# Fitting a nanobody to a single-stranded DNA-binding protein

A protein surface that mixes greasy side chains with charged and polar groups poses an awkward chemical problem. Covering the greasy parts pays, but every polar group stripped of water needs a new partner. We will follow a nanobody through that problem, against the single-stranded DNA-binding protein from Rhodocyclales.

Here is the target, possibly one domain of the protein: MSAVQPIPSQSPQTTIKPGQVLVVGRCVSAKRQGQLYVHLIVMPAPDPYSSPATVEVLAKTRQADSEQDVRLLCRLGGYRRSYKSVDRETGEVRNVQTADNKLFLLED

And here is the starting nanobody: EVQLVESGGGLVQPGGSLRLSCTASGMISSKPEMGWYRQAPGNQRELAATIAYVGLTTYADSVKGRFTISRDKNTVYLQMNSLKPEDTAVYYCHLNQNWVRLSSPQYWGQGTQVTVSS

The two are predicted to dock like this:
Amino acid sequence: MSAVQPIPSQSPQTTIKPGQVLVVGRCVSAKRQGQLYVHLIVMPAPDPYSSPATVEVLAKTRQADSEQDVRLLCRLGGYRRSYKSVDRETGEVRNVQTADNKLFLLED
Amino acid sequence: EVQLVESGGGLVQPGGSLRLSCTASGMISSKPEMGWYRQAPGNQRELAATIAYVGLTTYADSVKGRFTISRDKNTVYLQMNSLKPEDTAVYYCHLNQNWVRLSSPQYWGQGTQVTVSS
């Protein structure tokens, strides 16, 4: 089932695909929420002038304990959401569109 | 325990090609990483190429574009093209039981000699 390439030229088997994110960092916590585990992962700062980012990684199974260093290949997904916003000065109501981004572990 | 059996080394002219293979047997986890490291005389062992169970690959800068790693189940292959004398080394198959964890049990093969000489 592996892609066996008969052609001798470059045959990368493992390019990160569009919409995928490799998360490398230290697990701060892993907690069950419903049927999923939510992992908080602190990623190293990309340079000395930036703060480390913290992200949530959702998976069907627990991937790490607290304080463990991990690599998790994820799919960037999520939901479009809308909510009503009221201007406090005019009372005008508008629908605001936004995105709720999620990182889902690619399992398998 | 895990056993790694390598093959495919040999003597080749500069610009030539070799294909290494390594088959792992024994108790292998669901999330392994396999790969090839190399050691020239007098040097420390260095990474050449790895492939994680998810299919992600990593190459040393010195071999990128010339070497291609691939995996079929528990067998990993290293296609080495455009070989140079500086590629001369003992190539060791390596298995890391858990690619997800940055610290996990590691196993090494006995090594196969690759010699690139005019």

Every structure and outcome came from computer prediction, and none was measured. Numbering is sequential along each chain, with no antibody scheme. All mutations were in the binder's CDR loops, and target residues are identified as such.

## 1. Bulk in CDR2 and CDR3

We began with Gly55Tyr, Leu56Met and Thr57Trp in CDR2, plus Leu102Tyr in CDR3. The starting design had no reliable placement, so the old residues had no known partners. Predicted binding came out weaker. The variant could not be placed reliably either, leaving no contacts to explain why.

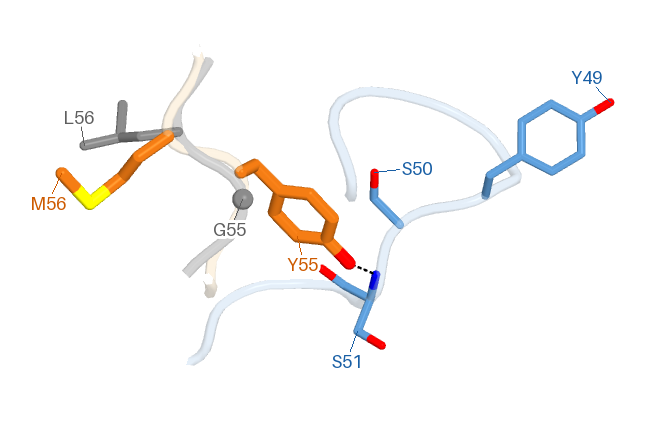
Leu56Met and Gly55Tyr near target Tyr49, Ser50 and Ser51, with old side chains gray, new ones orange and target residues blue. In every panel, a dashed line is a polar contact in that particular model; a bond that most other predictions lack is treated as absent in the text.

## 2. An acid at position 100

Val100Glu put a charge in place of a CDR3 valine whose contacts were unknown. The nanobody was predicted to bind worse. Its position remained uncertain, and the starting design stayed.

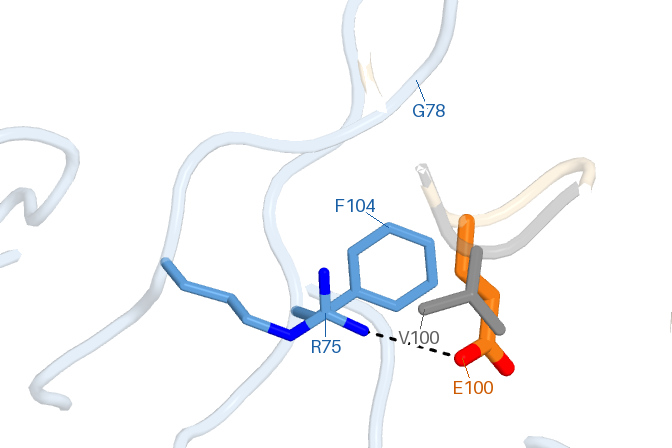
Val100Glu near target Arg75, Gly78 and Phe104.

## 3. Rings in both loops

Next came Gly55Tyr, Leu56Phe, Val100Tyr and Leu102His, again at positions without known partners. The computed call was worse. These aromatic rings produced no dependable complex to interpret.

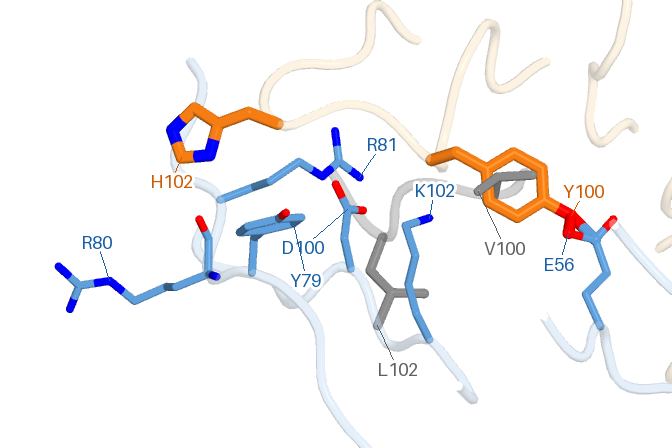
Val100Tyr and Leu102His near target Glu56, Tyr79, Arg80 and Arg81.

## 4. Neighbors in CDR3

Val100Asn and Arg101Leu changed adjacent residues of the still unplaced starting design. Predicted binding came out far stronger, making this the best design so far.

Now we had an interface. Asn100 hydrogen-bonded to target Gln63, lay against target Leu72 and paired its backbone with that of target Arg71. Leu101 covered target Ala64 and Gln68. The pair probably helped CDR3 settle along an exposed strand edge, though neither mutation was tested alone.

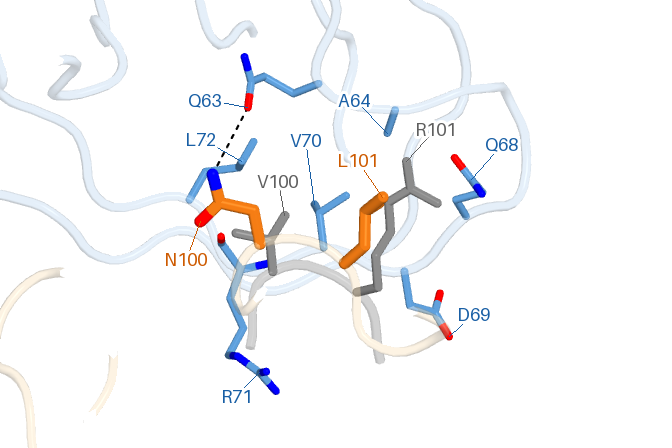
Val100Asn and Arg101Leu with target Gln63, Ala64, Gln68, Arg71 and Leu72.

## 5. Removing hydroxyls, adding carbon

This trial combined Val54Ile, Thr57Ile, Tyr59Phe and Ser103Gly. Val54 had rested on target Leu73. Thr57 and Tyr59 had only grazed the target's Pro12 to Thr14 stretch, and Ser103 its Gln68. The model favored the variant, and all four mutations were carried forward.

The binder repositioned. Ile54 reached target Leu106 as well as Leu73, and binder Tyr53 met target Asp108. Ile57 brushed target Pro12, while Phe59 and Gly103 had no lasting partners. Broader hydrophobic contact may have helped, but the credit belonged to the group.

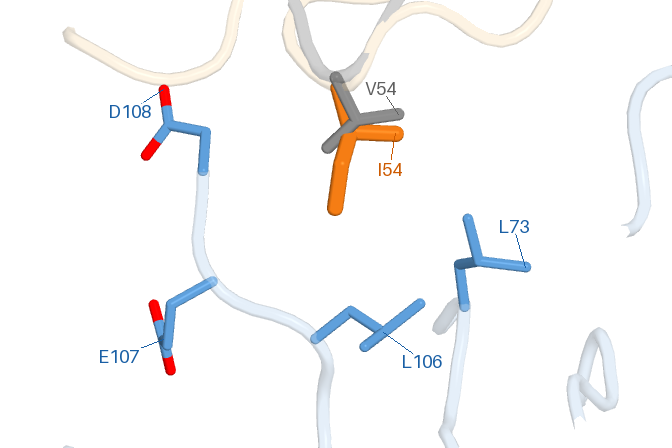
Val54Ile with target Leu73, Leu106, Glu107 and Asp108.

## 6. Branched side chains and a lysine

We then saw Gly55Lys, Ile57Val, Thr58Ile and Leu101Ile. Gly55 and Ile57 had skimmed target Gln10 and Pro12 respectively, Thr58 had no stable partner, and Leu101 covered target Ala64 and Gln68. The predicted call was worse, so the set was dropped.

In an altered orientation, Ile58 found target Gln13, but Lys55 and Val57 held nothing. Ile101 lost target Gln68, and binder Ile54 lost target Leu106. Those losses may have outweighed the gain.

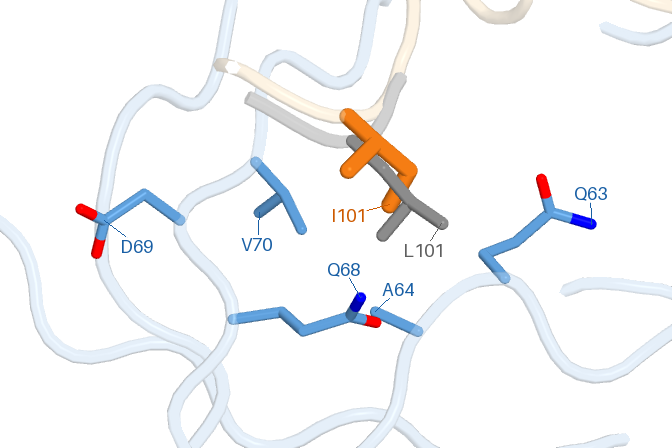
Leu101Ile with target Gln63, Ala64 and Gln68.

## 7. The ring at position 99

Trp99Phe shrank a CDR3 residue that had touched target Leu22, Arg71 and Leu73 and hydrogen-bonded through its backbone to Arg71. Predicted binding came out stronger, and this became the best design so far.

Phe99 kept only the Arg71 interactions, but the binder resettled. Its Glu33 formed a salt bridge with target Arg71, its Leu56 reached target Leu22, and its Ile57 paired backbones with target Thr15. The smaller ring apparently let other loops close in. So judge a mutation by the whole interface.

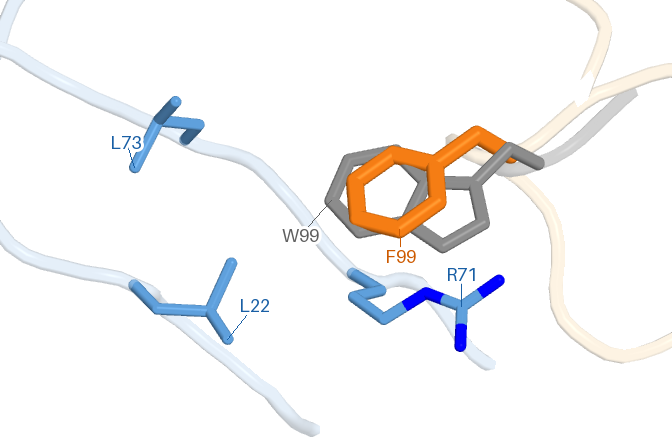
Trp99Phe with target Leu22, Arg71 and Leu73.

## 8. A ring at position 102

Leu102Phe replaced a leucine that lay along target Asp69, Val70 and Arg71, backbone-paired with Asp69. The nanobody was predicted to bind far worse, and the mutation was discarded. No credible placement survived. Perhaps the rigid ring could not fit while the backbones stayed paired.

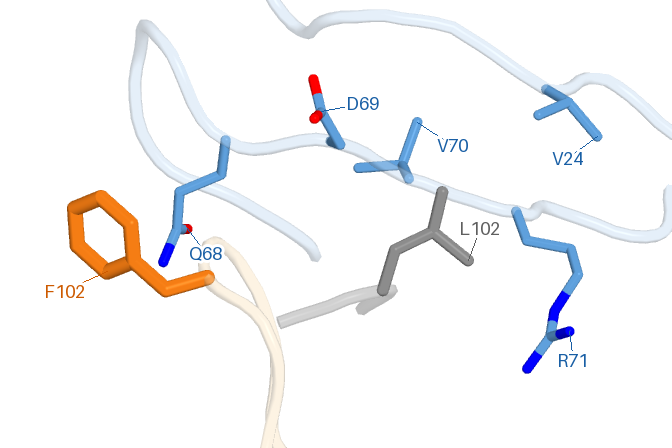
Leu102Phe laid onto the earlier complex, with target Val24, Asp69, Val70 and Arg71.

## 9. Acid length in CDR1

Glu33Asp shortened the side chain that formed the salt bridge to target Arg71. The computed call was no real difference, and Glu33 stayed. Asp33 only just reached the arginine, suggesting that the bridge contributed little. Exposed ion pairs often gain scarcely more than they pay in lost hydration.

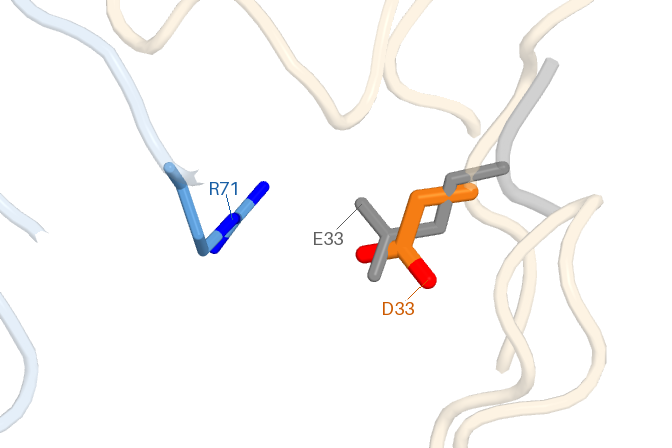
Glu33Asp with target Arg71.

## 10. Along both backbone pairings

Here we had Ile57Lys, Thr58Ala, Phe59Leu and Leu102Asp. Ile57 and Phe59 had paired backbones with target Thr15 and Gln13, Thr58 touched target Pro12 and Thr14, and Leu102 lined target Asp69 to Arg71. Predicted binding came out weaker, and nothing was kept.

The pairings survived, and binder Leu47 gained target Pro12. But Ala58 lost target Thr14, while Asp102 gave up target Val70 and Arg71 and sat close to target Asp69. Repulsion between those acids was one plausible cause.

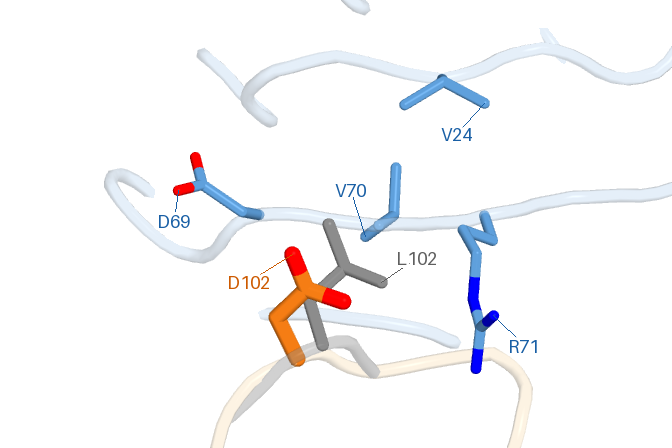
Leu102Asp with target Val24, Asp69, Val70 and Arg71.

## 11. An amide at position 59

Phe59Asn changed a CDR2 residue that held target Gln13 through its backbone. The nanobody was predicted to bind about as well, and Phe59 stayed. Asn59 made the same hydrogen bond, so the ring seemed dispensable.

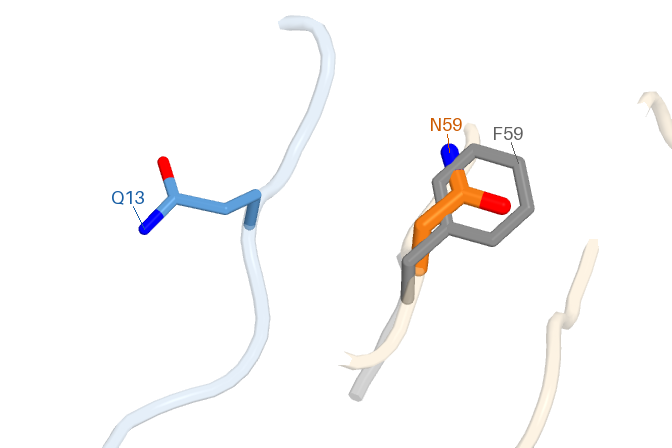
Phe59Asn with target Gln13.

## 12. Across all three loops

Glu33Asn, Ile57Met, Asn96Thr and Phe99Tyr came together. Ile57 had held target Thr15, while the others all contacted target Arg71, Asn96 only faintly. The predicted call was far worse, and the set was dropped. The complex became too uncertain to read. Disturbing several neighbors of the arginine may have mattered, but no single cause could be assigned.

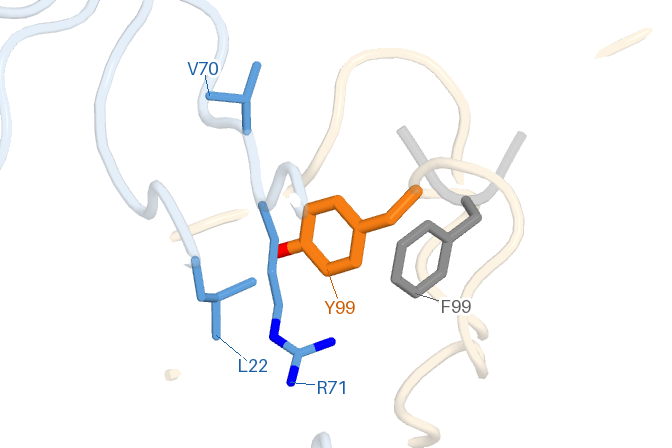
Phe99Tyr with target Leu22, Val70 and Arg71.

## 13. Proline and larger side chains

This set was Ile57Met, Phe59Pro, Asn100Tyr and Gly103Arg. Residues 57, 59 and 100 had all paired with target backbone, Asn100 also bonded to target Gln63, and Gly103 grazed target Asp69. Predicted binding came out far weaker, so none was retained.

Tyr100 spread across target Arg71 to Leu73 and Leu105, though without Gln63, and Arg103 formed a salt bridge with target Asp69. Yet the binder moved, CDR2's pairings vanished, and its Leu56 left target Leu22. Proline, which has no backbone NH, may have helped undo the pairing.

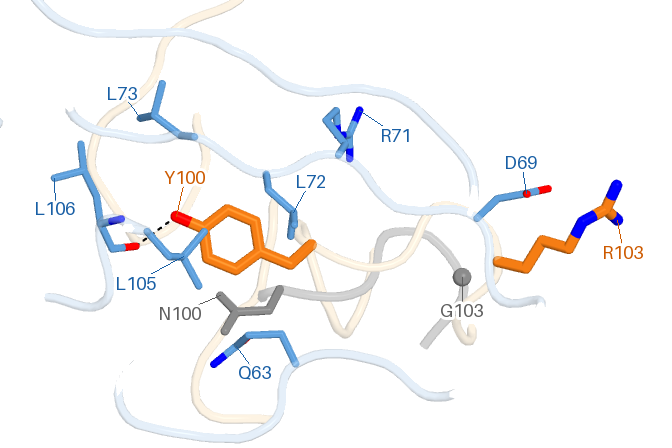
Asn100Tyr and Gly103Arg with target Gln63, Asp69, Arg71, Leu73 and Leu105.

## 14. Polar groups at the interface

Next were Ile54Tyr, Leu56Asn, Asn96Glu and Leu101Arg. Ile54 had touched target Leu73 and Leu106 to Asp108, and Leu56 had nestled among target Thr14, Thr15, Ile16, Leu22 and Leu73. Asn96 skimmed target Arg71, and Leu101 covered target Ala64 and Gln68. The variant was predicted to bind far worse and was set aside.

Asn56 and Arg101 made new hydrogen bonds, and Glu96 took over Glu33's salt bridge. However, Tyr54 kept only target Leu73, Asn56 only target Thr15, and Phe59 lost its pairing. The polar gains probably could not repay the lost packing.

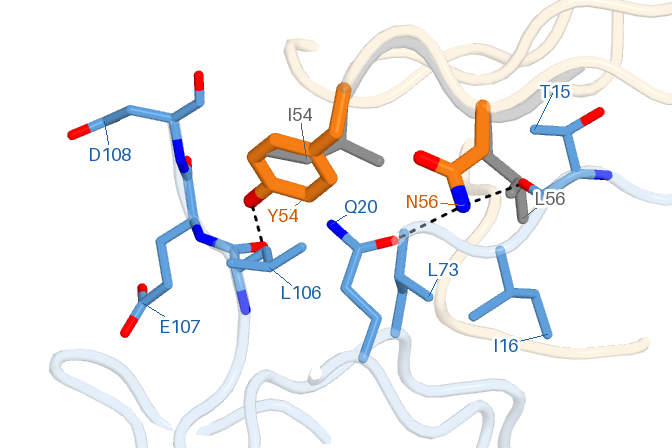
Leu56Asn and Ile54Tyr with target Thr15, Ile16, Leu73 and Leu106.

## 15. Around the rim

Tyr53Trp, Thr58Asn, Phe59Gln and Gly103Tyr followed. Tyr53 had lightly touched target Leu106 and Asp108, and Gly103 target Asp69. Thr58 rested on target Pro12 and Thr14, and Phe59 paired with target Gln13. The computed call was worse, and the set was dropped.

With the binder displaced, Trp53 stayed marginal and Tyr103 leaned on target Asp69. Asn58 made only glancing contact, and Gln59 touched target Gln13 without pairing. A loosened CDR2 was the likely cost.

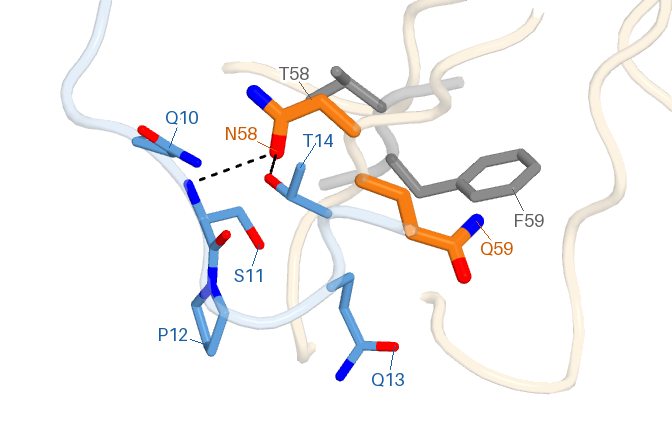
Thr58Asn and Phe59Gln with target Ser11, Pro12, Gln13 and Thr14.

## 16. Positions 54 and 100

Ile54Gln altered the contact with target Leu73 and Leu106 to Asp108, while Asn100Gly removed a side chain touching target Gln63 and Leu72. Predicted binding came out far weaker, and both were discarded.

Gln54 hydrogen-bonded to the backbone of target Leu73 and Leu106. Gly100 kept only its backbone pairing, and binder Leu102 lost target Val70. Glycine's missing side chain and extra flexibility may have loosened CDR3.

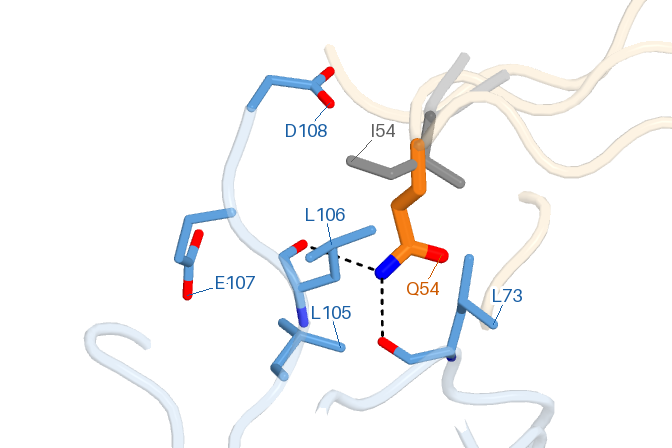
Ile54Gln with target Leu73, Leu106, Glu107 and Asp108.

## 17. Positions 54 and 102

Ile54Gln returned, now with Leu102Ala, which trimmed the leucine along target Asp69 to Arg71. The model predicted about equal binding, so the best design so far stayed.

Gln54 touched only target Leu73, Ala102 kept its pairing and contact with target Asp69, and binder Lys31 lost a hydrogen bond to target Gln63. This tolerance pointed toward Asn100Gly as the previous trial's main problem, without proving it.

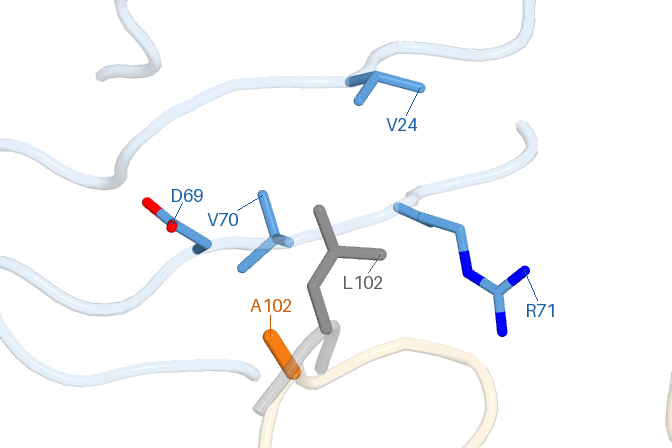
Leu102Ala with target Val24, Asp69, Val70 and Arg71.

## 18. A hydroxyl at position 101

Leu101Thr alone changed the residue covering target Ala64 and Gln68. The predicted call was worse, and leucine stayed. Thr101 lost both partners and merely brushed target Gln63 and Asp69, probably being too short and polar for this patch.

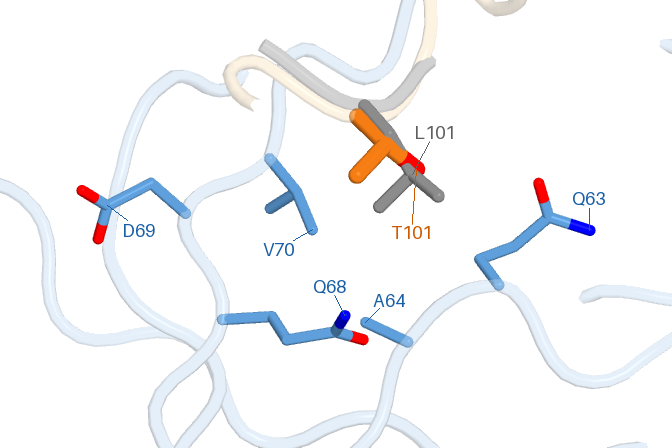
Leu101Thr with target Gln63, Ala64, Gln68 and Asp69.

## 19. Positions 54 and 101

Ile54Val shortened the residue against target Leu73 and Leu106 to Asp108, and Leu101Tyr enlarged the one over target Ala64 and Gln68. Predicted binding came out weaker, and neither was kept.

Val54 held the target's leucines but lost its Glu107 and Asp108, while Tyr101 retained only target Gln68. Either loss could have contributed, though no alternative at 101 had matched leucine's coverage.

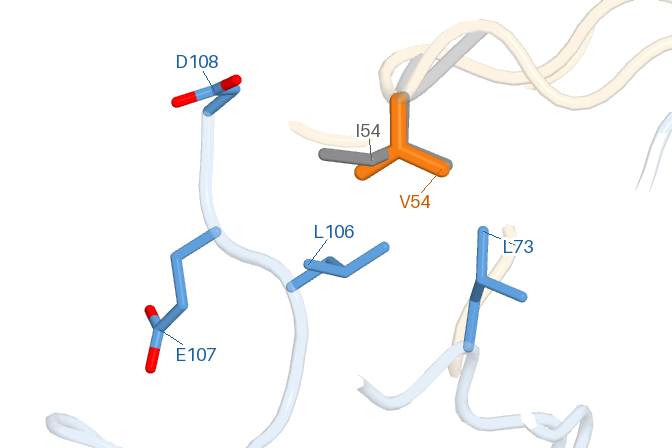
Ile54Val with target Leu73, Leu106, Glu107 and Asp108.

## What this target wants

The best design overall came from trial 7, carrying Val54Ile, Thr57Ile, Tyr59Phe, Trp99Phe, Val100Asn, Arg101Leu and Ser103Gly. It had a confidently modelled interface and far better predicted binding than the start.

Here is its sequence: EVQLVESGGGLVQPGGSLRLSCTASGMISSKPEMGWYRQAPGNQRELAATIAYIGLITFADSVKGRFTISRDKNTVYLQMNSLKPEDTAVYYCHLNQNFNLLGSPQYWGQGTQVTVSS

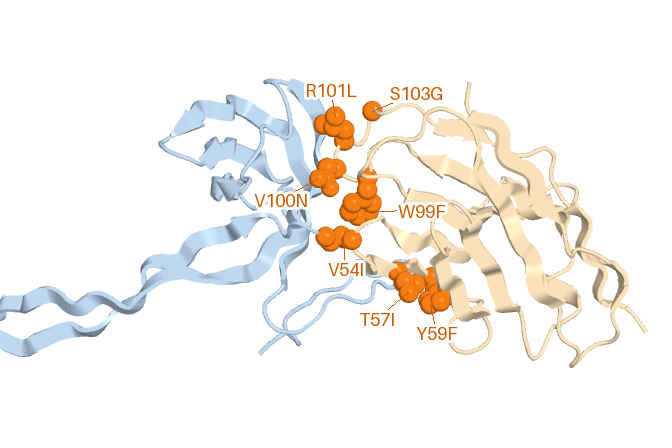
The whole final complex, with the target pale blue, the binder pale orange and side chains that differ from the start as orange spheres.

The predictions favored backbone pairing in two places. Binder residues 100 and 102 paired with target Arg71 and Asp69, while binder residues 57, 59 and framework Asp61 followed target Thr15, Gln13 and Ser11.

In CDR3, they favored phenylalanine over tryptophan at 99, asparagine's small amide at 100 to meet target Gln63, and leucine at 101 to span target Ala64 and Gln68. Position 102 suited a modest aliphatic side chain, leucine or possibly alanine. In CDR2, the favored design set Leu56 and Ile54 against the greasy patch around target Leu73, although glutamine at 54 could be tolerated. Shortening the acid at 33 or replacing the ring at 59 with asparagine mattered little.

The predictions argued most clearly against phenylalanine at 102 and threonine at 101. With less certainty, since these came in groups, they disfavored an acid beside target Asp69, proline at 59, glycine at 100 and a polar residue at 56. Above all, they favored protecting the paired backbones and their surrounding packing over adding a salt bridge or a larger ring.